Side-chain swaps in an antibody against a Thorarchaeota HEAT repeat protein

The target is a HEAT repeat domain-containing protein from a Thorarchaeota archaeon, or possibly one domain of it: MVDELLREIKSEDQQVVLNAIDRLGILPDSDATSALTACLKDPRYMVRLFAAVQLGERKDPSAIPSLIESLHDSSLFVRQTAAGALENIGGPKALAAVKKAEAEGLLLDELPDGIILGPV

The starting antibody Fv, with its heavy and light chains each numbered sequentially, is: VH: QVQLQQSAAELARPGASVKMSCKASGYNFKIYFMHWIKQRPGQGLEWIGYILPVNGITEYNQKFRDKTTLTADKSSSTAYMQLSSLTSEDSAVYYCARGQDYDTYIDYWGQGTLVTVSA VL: QAVVTQESALTTSPGETVTLTCRSSTGAVTTSNGANWVQEKPDHLFTGLIGGTSTRVPGVPARFSGSLIGDKAALTITGAQTEDEAIYFCALRYSYRLVFGGGTKLTVL

Predicted starting complex, target first:
């Protein structure tokens, strides 16, 4: 099961990857957190976004450092998703990181015209 | 295969609210944007906004921000749009439409939900 | 507020090449505007044709192509067919928001 999913997250087909991430999110194994954390570095923003969702829903504190890095992702969608995931996991480091990102304007859902955030 | 089935026509009075639905089938609902578009009789299209169901991220046309609320239920593969404080200007056909990616294309459309606001 | 402008109507004949345009009030249309083209046929039958300026939706006939021409987005139908008679809307993206044009009624005689 996990081995098949680990193979699928390397697919060039984004839909295959996203479906595999969804299934990794509900596996009880702690190895799934490591696999999802690796997906936070995928060049495709939808893959990074979906991995952040699943990491937050798993509520595993071991993902907090990687999700904090994702608060500086080139994609606004990924930054917002990482903040939601950190709030879902909780804890003083996670919540402080989210507040800092908010103060830096990284999580705005509205941008001034002419500003392009990352490769999205 | 891919289908977007929208809820039945609504007849409402000024000041009321309506909530319409868009049931998706034939694809993974969570990973596609769902757009909402307004068409008044004999007029063009107005983009209302979108939602990404996997995480609930939304964006709205500023004209509709105080008028509309977009939500999604991942377990039922259904997107919702609520219109509040209805006026005659809200009488229109409302469409849901699937977007593959933030900046690629909108491909499949629902059949539309007619909203009639009568004084 | 940005305004997106299209020709109100165009007439063509079967086999001819026709180009519909999409102009932005804010300046030249670029790939950042991710132009989308949508077809409306009778009884509110909408289908997507093009997105991201030039990316054809899978299953859309190859006679439909999208591009930038001068400072406008363009939809070109190479070898128009009678079933192409429809209203064509473009939408331009400004940051995270879309604005539709008024639509072009294409008649194929």
């Amino acid at each position: 099961m996990v081995d098949e999913l680990l193979r699928e997250i390397k697919s060039e087909d984004q839909q295959v990857v996203l479906n595999a991430i969804d299934r990794l999110g509900i596996l009880p194994d702690s190895d799934a957190t490591s696999a999802l954390t690796a997906c936070l570095k995928d060049p495709r923003y939808m893959v990074r976004l979906f991995a952040a969702v699943q990491l937050g829903e798993r509520k595993d504190p071991s993902a907090i450092p990687s999700l904090i890095e994702s608060l500086h992702d080139s994609s606004l969608f990924v930054r917002q998703t990482a903040a939601g995931a950190l709030e879902n996991i909780g804890g003083p480091k996670a919540l402080a990181a989210v507040k800092k990102a908010e103060a830096e304007g990284l999580l705005l859902d509205e941008l001034p015209d002419g500003i392009i955030l990352g490769p999205v | 295969q891919v289908q977007l089935q929208q809820s039945a026509a609504e007849l409402a009075r000024p000041g009321a609210s309506v909530k319409m639905s868009c049931k998706a089938s034939g694809y993974n609902f969570k990973i596609y944007f769902m757009h909402w578009i307004k068409q008044r009789p004999g007029q063009g299209l107005e983009w209302i906004g979108y939602i990404l169901p996997v995480n609930g991220i939304t964006e709205y046309n500023q004209k509709f921000r105080d008028k509309t609320t977009l939500t999604a239920d991942k377990s039922s593969s259904t997107a919702y749009m609520q219109l509040s404080s209805l006026t005659s200007e809200d009488s229109a056909v409302y469409y849901c439409a699937r977007g593959q990616d933030y900046d690629t294309y909108i491909d499949y459309w629902g059949q539309g939900t007619l909203v009639t606001v009568s004084a | 507020q940005a305004v997106v402008t299209q020709e109100s109507a165009l007439t063509t004949s079967p086999g001819e090449t026709v180009t519909l345009t999409c102009r932005s009030s804010t300046g030249a249309v670029t790939t950042s505007n991710g132009a989308n083209w949508v077809q409306e046929k009778p009884d509110h039958l909408f289908t997507g044709l093009i997105g991201g300026t030039s990316t054809r939706v899978p299953g859309v006939p190859a006679r439909f192509s999208g591009s930038l021409i001068g400072d406008k987005a363009a939809l070109t139908i190479t070898g128009a067919q009678t079933e192409d008679e429809a209203i064509y809307f473009c939408a331009l993206r400004y940051s995270y928001r879309l604005v539709f044009g008024g639509g072009t009624k294409l008649t194929v005689l």

All structures and effects described here are computed predictions, plausible but not confirmed by experiment.

The first mutant carries heavy Y32→F, and it seems from the prediction to bind about as strongly as the starting template. The tyrosine rests against target Q15 and hydrogen-bonds to it. Phenylalanine lacks the hydroxyl and keeps no steady contact, so this interaction probably contributes little. The template is unchanged.

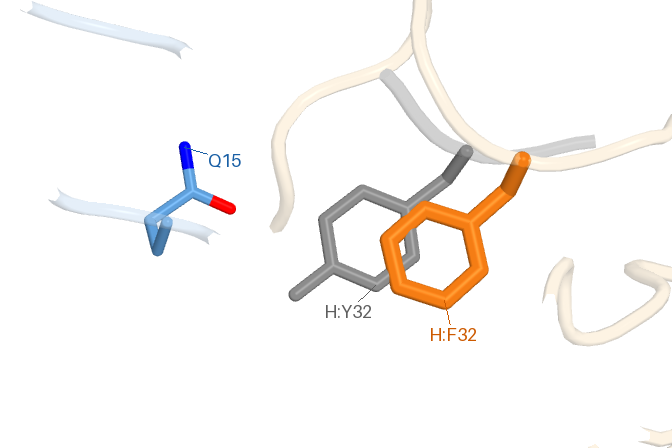
Heavy Y32→F beside target Q15, with the old side chain in gray, the new one in orange and target residues in blue. In every panel, a dashed line is a polar contact in that particular model; the text follows the consensus of the predictions, so the two can differ.

The next mutant combines heavy L52→I, Y102→L and D103→E. The predicted verdict is a greatly improved binder. Heavy residue 52 shifts from target M46 and L49 to F77. Heavy L102 retains the tyrosine's contact with F77 and its backbone hydrogen bond to target Y45, while the longer E103 reaches target V120. Nearby, heavy F33 meets target M46, heavy N55 meets V53, and heavy D101 trades contact with Y45 for a hydrogen bond to Q14. A closer fit to the hydrophobic surface may explain the gain, though no swap can be credited alone. All three enter the template.

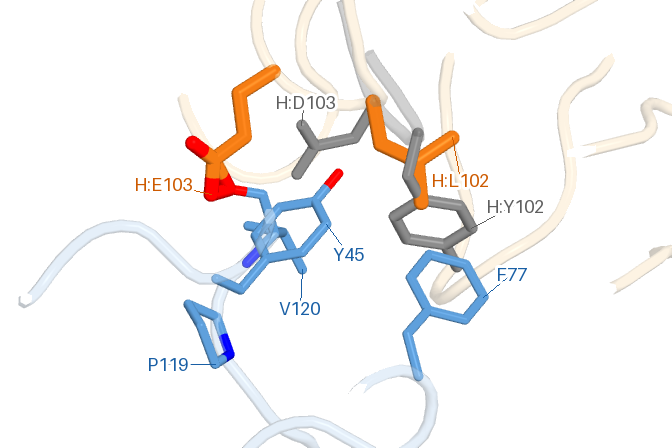
Heavy Y102→L and D103→E with target Y45, F77, P119 and V120.

In comparison to the new template, the mutant with heavy Y32→F, heavy Q100→P and light S95→N shows a predicted gain in affinity. Heavy F32 lies against target Q15 as the tyrosine does. Heavy Q100 only grazes the target, whereas P100 makes a backbone hydrogen bond to Q14, replacing the one from heavy D101. Proline may also stiffen CDR-H3, where D101 and E103 now touch target Y45. Light N95 extends beyond the serine to hydrogen-bond with the backbone of target I115 and L117. The three swaps are carried forward together.

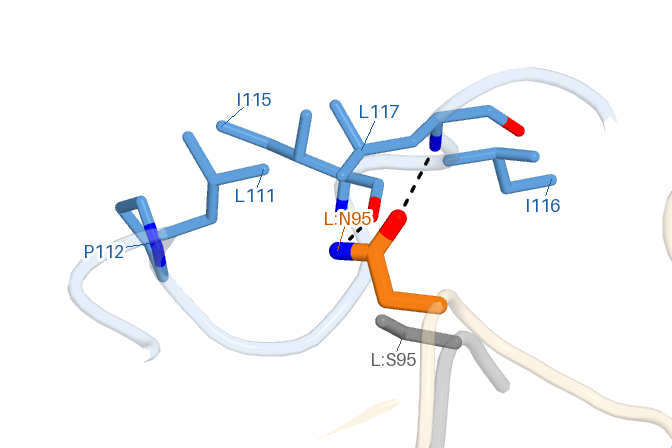
Light S95→N with target L111, P112, I115, I116 and L117.

The heavy N55→F mutant appears, in the model, to bind far less strongly than the template. The asparagine, in CDR-H2, touches target V53 and hydrogen-bonds to T81. With phenylalanine, the antibody cannot be placed reliably on the target. The ring cannot supply that bond and may be too bulky for the space. The template keeps N55.

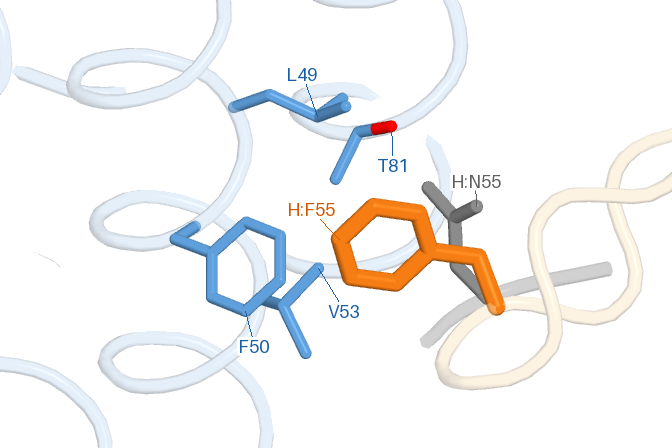
Heavy N55→F with target L49, F50, V53 and T81.

For heavy F32→Y, I57→M and L102→D, the computed verdict is an impaired binder. Heavy Y32 hydrogen-bonds to target Q15, and M57 extends past target F77 to Q80 and T81. Heavy D102 keeps the backbone bond to target Y45 and adds a further hydrogen bond there, but several contacts with target V120 disappear. A carboxylate against target F77 may cost more in lost hydration than the new bonds repay, although the swaps are not separated. None is kept.

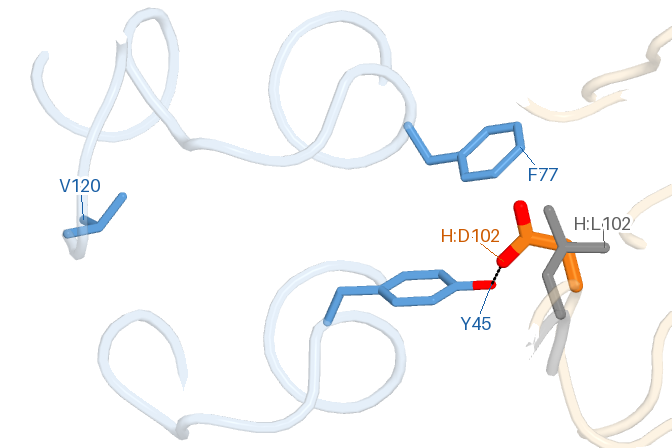
Heavy L102→D with target Y45, F77 and V120.

Relative to the template, heavy I31→N brings a predicted gain in affinity. The isoleucine, in CDR-H1, nestles against target Q15, L18 and F50. Asparagine preserves those contacts and adds hydrogen bonds to target Q15 and N19, while heavy F33 gains contact with target Y45. An amide of similar size apparently suits this border between polar and hydrophobic surface. Heavy N31 joins the template.

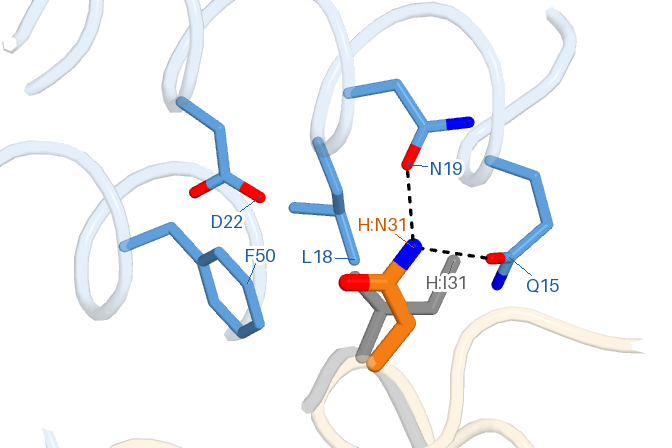
Heavy I31→N with target Q15, L18, N19, D22 and F50.

With heavy N28→R, heavy I52→V and light R93→D, predicted binding seems far weaker than the template's. Heavy R28 keeps the hydrogen bond to target N19 and adds a salt bridge to D22. However, the shorter heavy V52 leaves target F77 and only brushes L49. Light D93 loses the arginine's contact with target V120, as do heavy L102 and E103. Poorer filling near F77, or a new negative charge near heavy E103, could be responsible. The template stands.

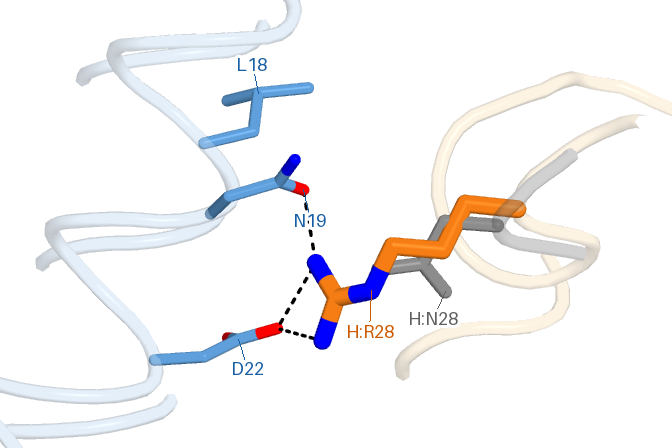
Heavy N28→R with target L18, N19 and D22.

Heavy F32→E, V54→T and N55→M together receive a predicted verdict of a severely impaired binder. In the template, F32 touches target Q15, V54 covers F50 and V53, and N55 bonds to T81. The mutant has no dependable modelled position, so its contacts cannot be read. Losing N55 again is a plausible cause, but a hydroxyl at the hydrophobic position 54 or a charge at 32 could also contribute. The swaps are dropped.

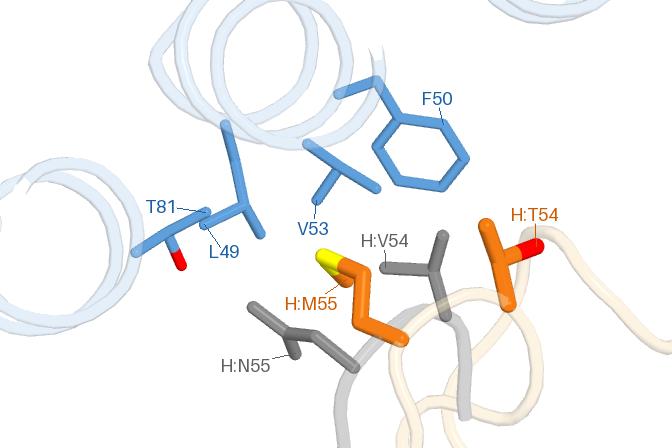
Heavy N55→M and V54→T with target L49, F50, V53 and T81.

Compared with the template, the mutant carrying heavy P100→M, heavy L102→Y and light Y96→W shows a large predicted loss of affinity. Heavy M100 lacks the proline's backbone bond to target Q14. Heavy Y102 still engages target Y45 and F77, but not V120. Light W96 stays against target L76 and F77, moves its hydrogen bond from the backbone of L76 to that of D109, and also leaves V120. Both heavy swaps remove residues from earlier gains and may alter the shape of CDR-H3, though the tryptophan could share the blame. Nothing is carried forward.

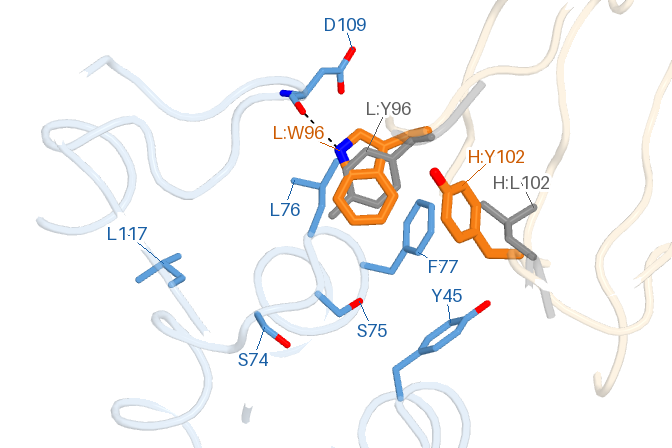
Light Y96→W and heavy L102→Y with target Y45, S74, S75, L76, F77, D109 and L117.

The mutant with heavy N31→I, heavy I52→L and light R93→K looks, by prediction, to bind much less strongly than the template. Heavy I31 gives up the hydrogen bonds to target Q15 and N19, undoing a swap that helps by itself. Heavy L52 turns from target F77 back to M46 and L49, and light K93 loses touch with target V120. Position 31 probably accounts for part of the loss, and the template is retained.

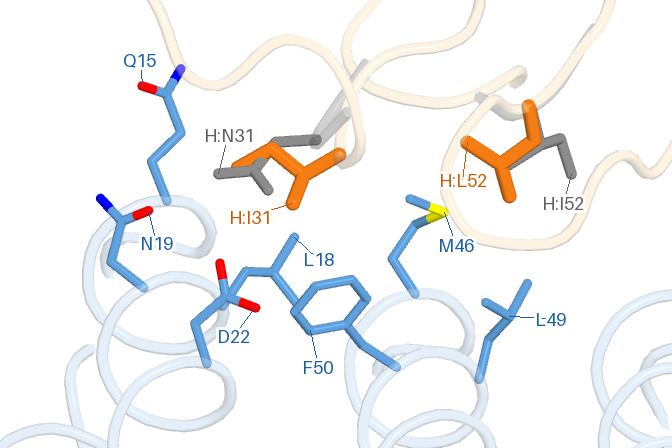
Heavy N31→I and I52→L with target Q15, L18, N19, D22, M46, L49 and F50.

For heavy I57→M, P100→I and E103→D, the modelled verdict is an impaired binder. Heavy M57 keeps target F77 and adds Q80. Heavy I100 forfeits the backbone bond to target Q14, while D103, shorter than glutamate, only skims target Y45 and no longer reaches V120. A salt bridge appears between heavy R65 and target D109. The looser CDR-H3 contacts are a reasonable explanation, but methionine is not tested alone. The template stays the same.

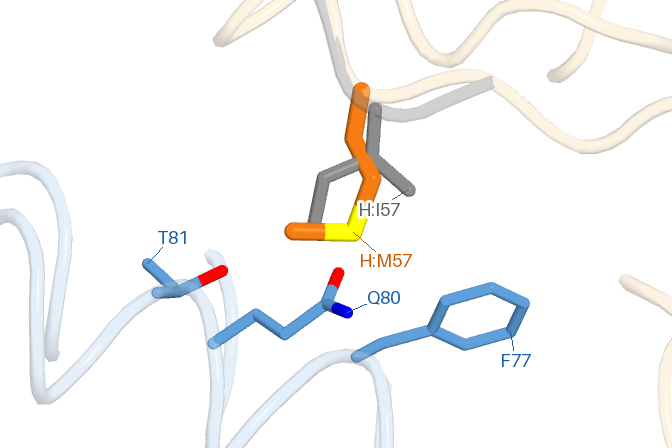
Heavy I57→M with target F77, Q80 and T81.

Against the template, heavy F33→L shows essentially no change in predicted affinity. The phenylalanine spans target Y45, M46 and F77. Leucine touches only M46, while heavy I52 picks up target L49. A smaller hydrophobic side chain evidently suffices here, perhaps because its neighbor compensates. The template keeps F33.

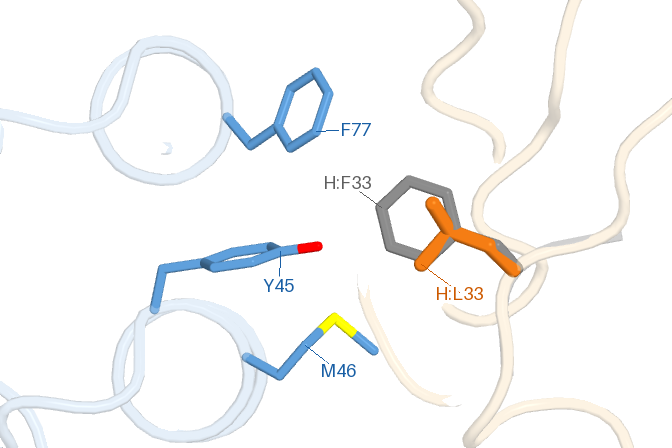
Heavy F33→L with target Y45, M46 and F77.

It seems that heavy F32→M, I57→V and E59→N together weaken predicted binding. Heavy M32 touches target Q15 much as the phenylalanine does. Heavy N59 removes a negative charge close to target D109, which would ordinarily be favorable. Heavy V57, one carbon shorter than isoleucine, makes only glancing contact with target F77 and Q80. That thinner packing is the most visible suspect, though it is not isolated. These swaps are set aside.

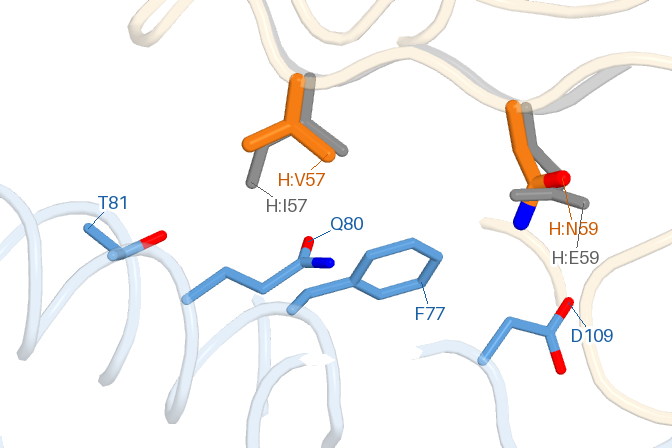
Heavy I57→V and E59→N with target F77, Q80, T81 and D109.

For light R93→K alone, the predicted verdict is an equivalent binder. Lysine preserves the positive charge but loses the arginine's contact with target V120, and heavy L102 and E103 let go of V120 too. These contacts therefore look dispensable, and the large loss when K93 accompanies heavy I31 and L52 more likely comes from the heavy chain. Light R93 remains in the template.

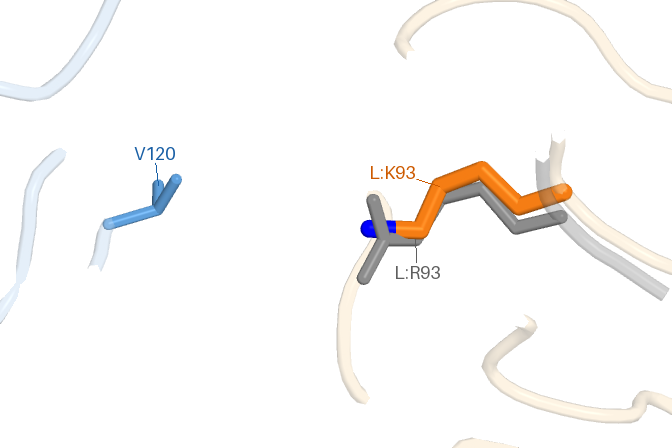
Light R93→K with target V120.

In comparison to the template, the mutant with heavy N28→R, F33→S and E103→Y suffers a large predicted loss of affinity. The original residues engage target N19, the Y45, M46 and F77 cluster, and Y45 and V120, respectively. The mutant yields no trustworthy binding arrangement. Serine may leave a hollow that leucine would fill, or tyrosine may crowd CDR-H3, but the cause remains unresolved. The template is unaltered.

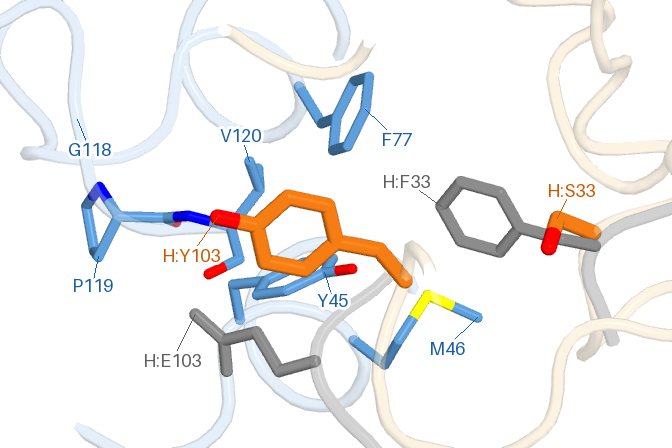
Heavy E103→Y and F33→S, with the mutant laid onto the template's pose, beside target Y45, M46, F77, G118, P119 and V120.

The light Y96→R mutant appears to match the template in predicted affinity. The tyrosine contacts target L76, F77 and V120 and bonds to the backbone of L76. Arginine still lies along L76 and F77, but forms a backbone hydrogen bond and a salt bridge with target D109 instead. Contacts with V120 fade, and heavy E103 gains a hydrogen bond to target Y45. The exchanges seem to balance, and light Y96 stays.

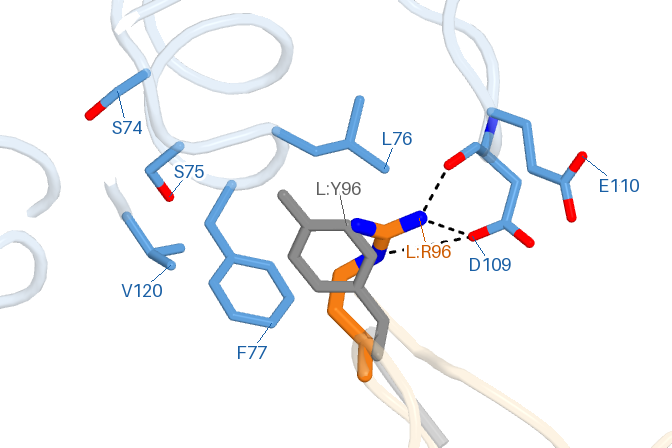
Light Y96→R with target S74, S75, L76, F77, D109, E110 and V120.

The best design overall carries heavy I31→N, Y32→F, L52→I, Q100→P, Y102→L and D103→E, with light S95→N. Its interface is modelled with confidence, and it is predicted to bind far more strongly than the starting antibody. Its sequence is: VH: QVQLQQSAAELARPGASVKMSCKASGYNFKNFFMHWIKQRPGQGLEWIGYIIPVNGITEYNQKFRDKTTLTADKSSSTAYMQLSSLTSEDSAVYYCARGPDLETYIDYWGQGTLVTVSA VL: QAVVTQESALTTSPGETVTLTCRSSTGAVTTSNGANWVQEKPDHLFTGLIGGTSTRVPGVPARFSGSLIGDKAALTITGAQTEDEAIYFCALRYNYRLVFGGGTKLTVL

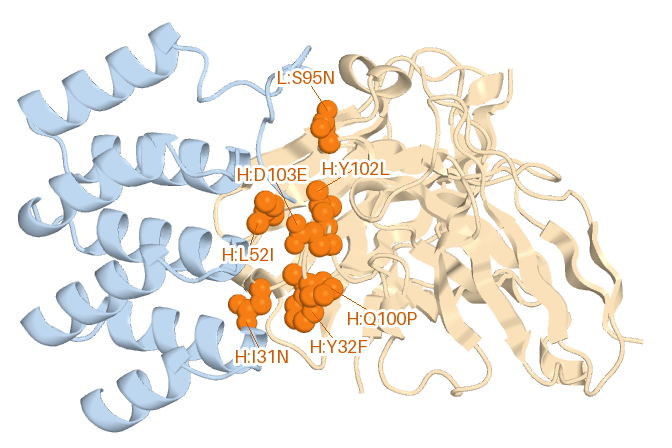
The whole final complex, with the target in pale blue, the antibody in pale orange and side chains that differ from the start as orange spheres.

The predictions favor hydrophobic cover for target F77 and its surroundings. Heavy F33, Y50, I52, I57 and L102 and light Y96 gather around that ring, while heavy V54 covers target F50 and V53. Isoleucine at heavy 52 and 57 and leucine at 102 are preferred, on evidence from combined swaps. Heavy 33 also accepts leucine, and light 96 accepts arginine.

At the polar margins, the clearest preferences are for asparagine at heavy 31, facing target Q15 and N19, and at heavy 55, facing T81. Heavy N28 bonds to target N19, heavy K30 pairs with D22, and light R97 pairs with D109. In CDR-H3, P100 and E103 accompany the better predictions, with backbone bonds from heavy 100 to target Q14 and from heavy 102 to Y45. Heavy 32 tolerates tyrosine or phenylalanine, and light 93 arginine or lysine.

The predictions disfavor a bulky hydrophobic residue at heavy 55 and, less certainly, shorter or acidic side chains against target F77, serine at heavy 33 and the loss of heavy P100. Contacts with target V120 appear optional, and an extra salt bridge at the edge is no assurance of better predicted binding.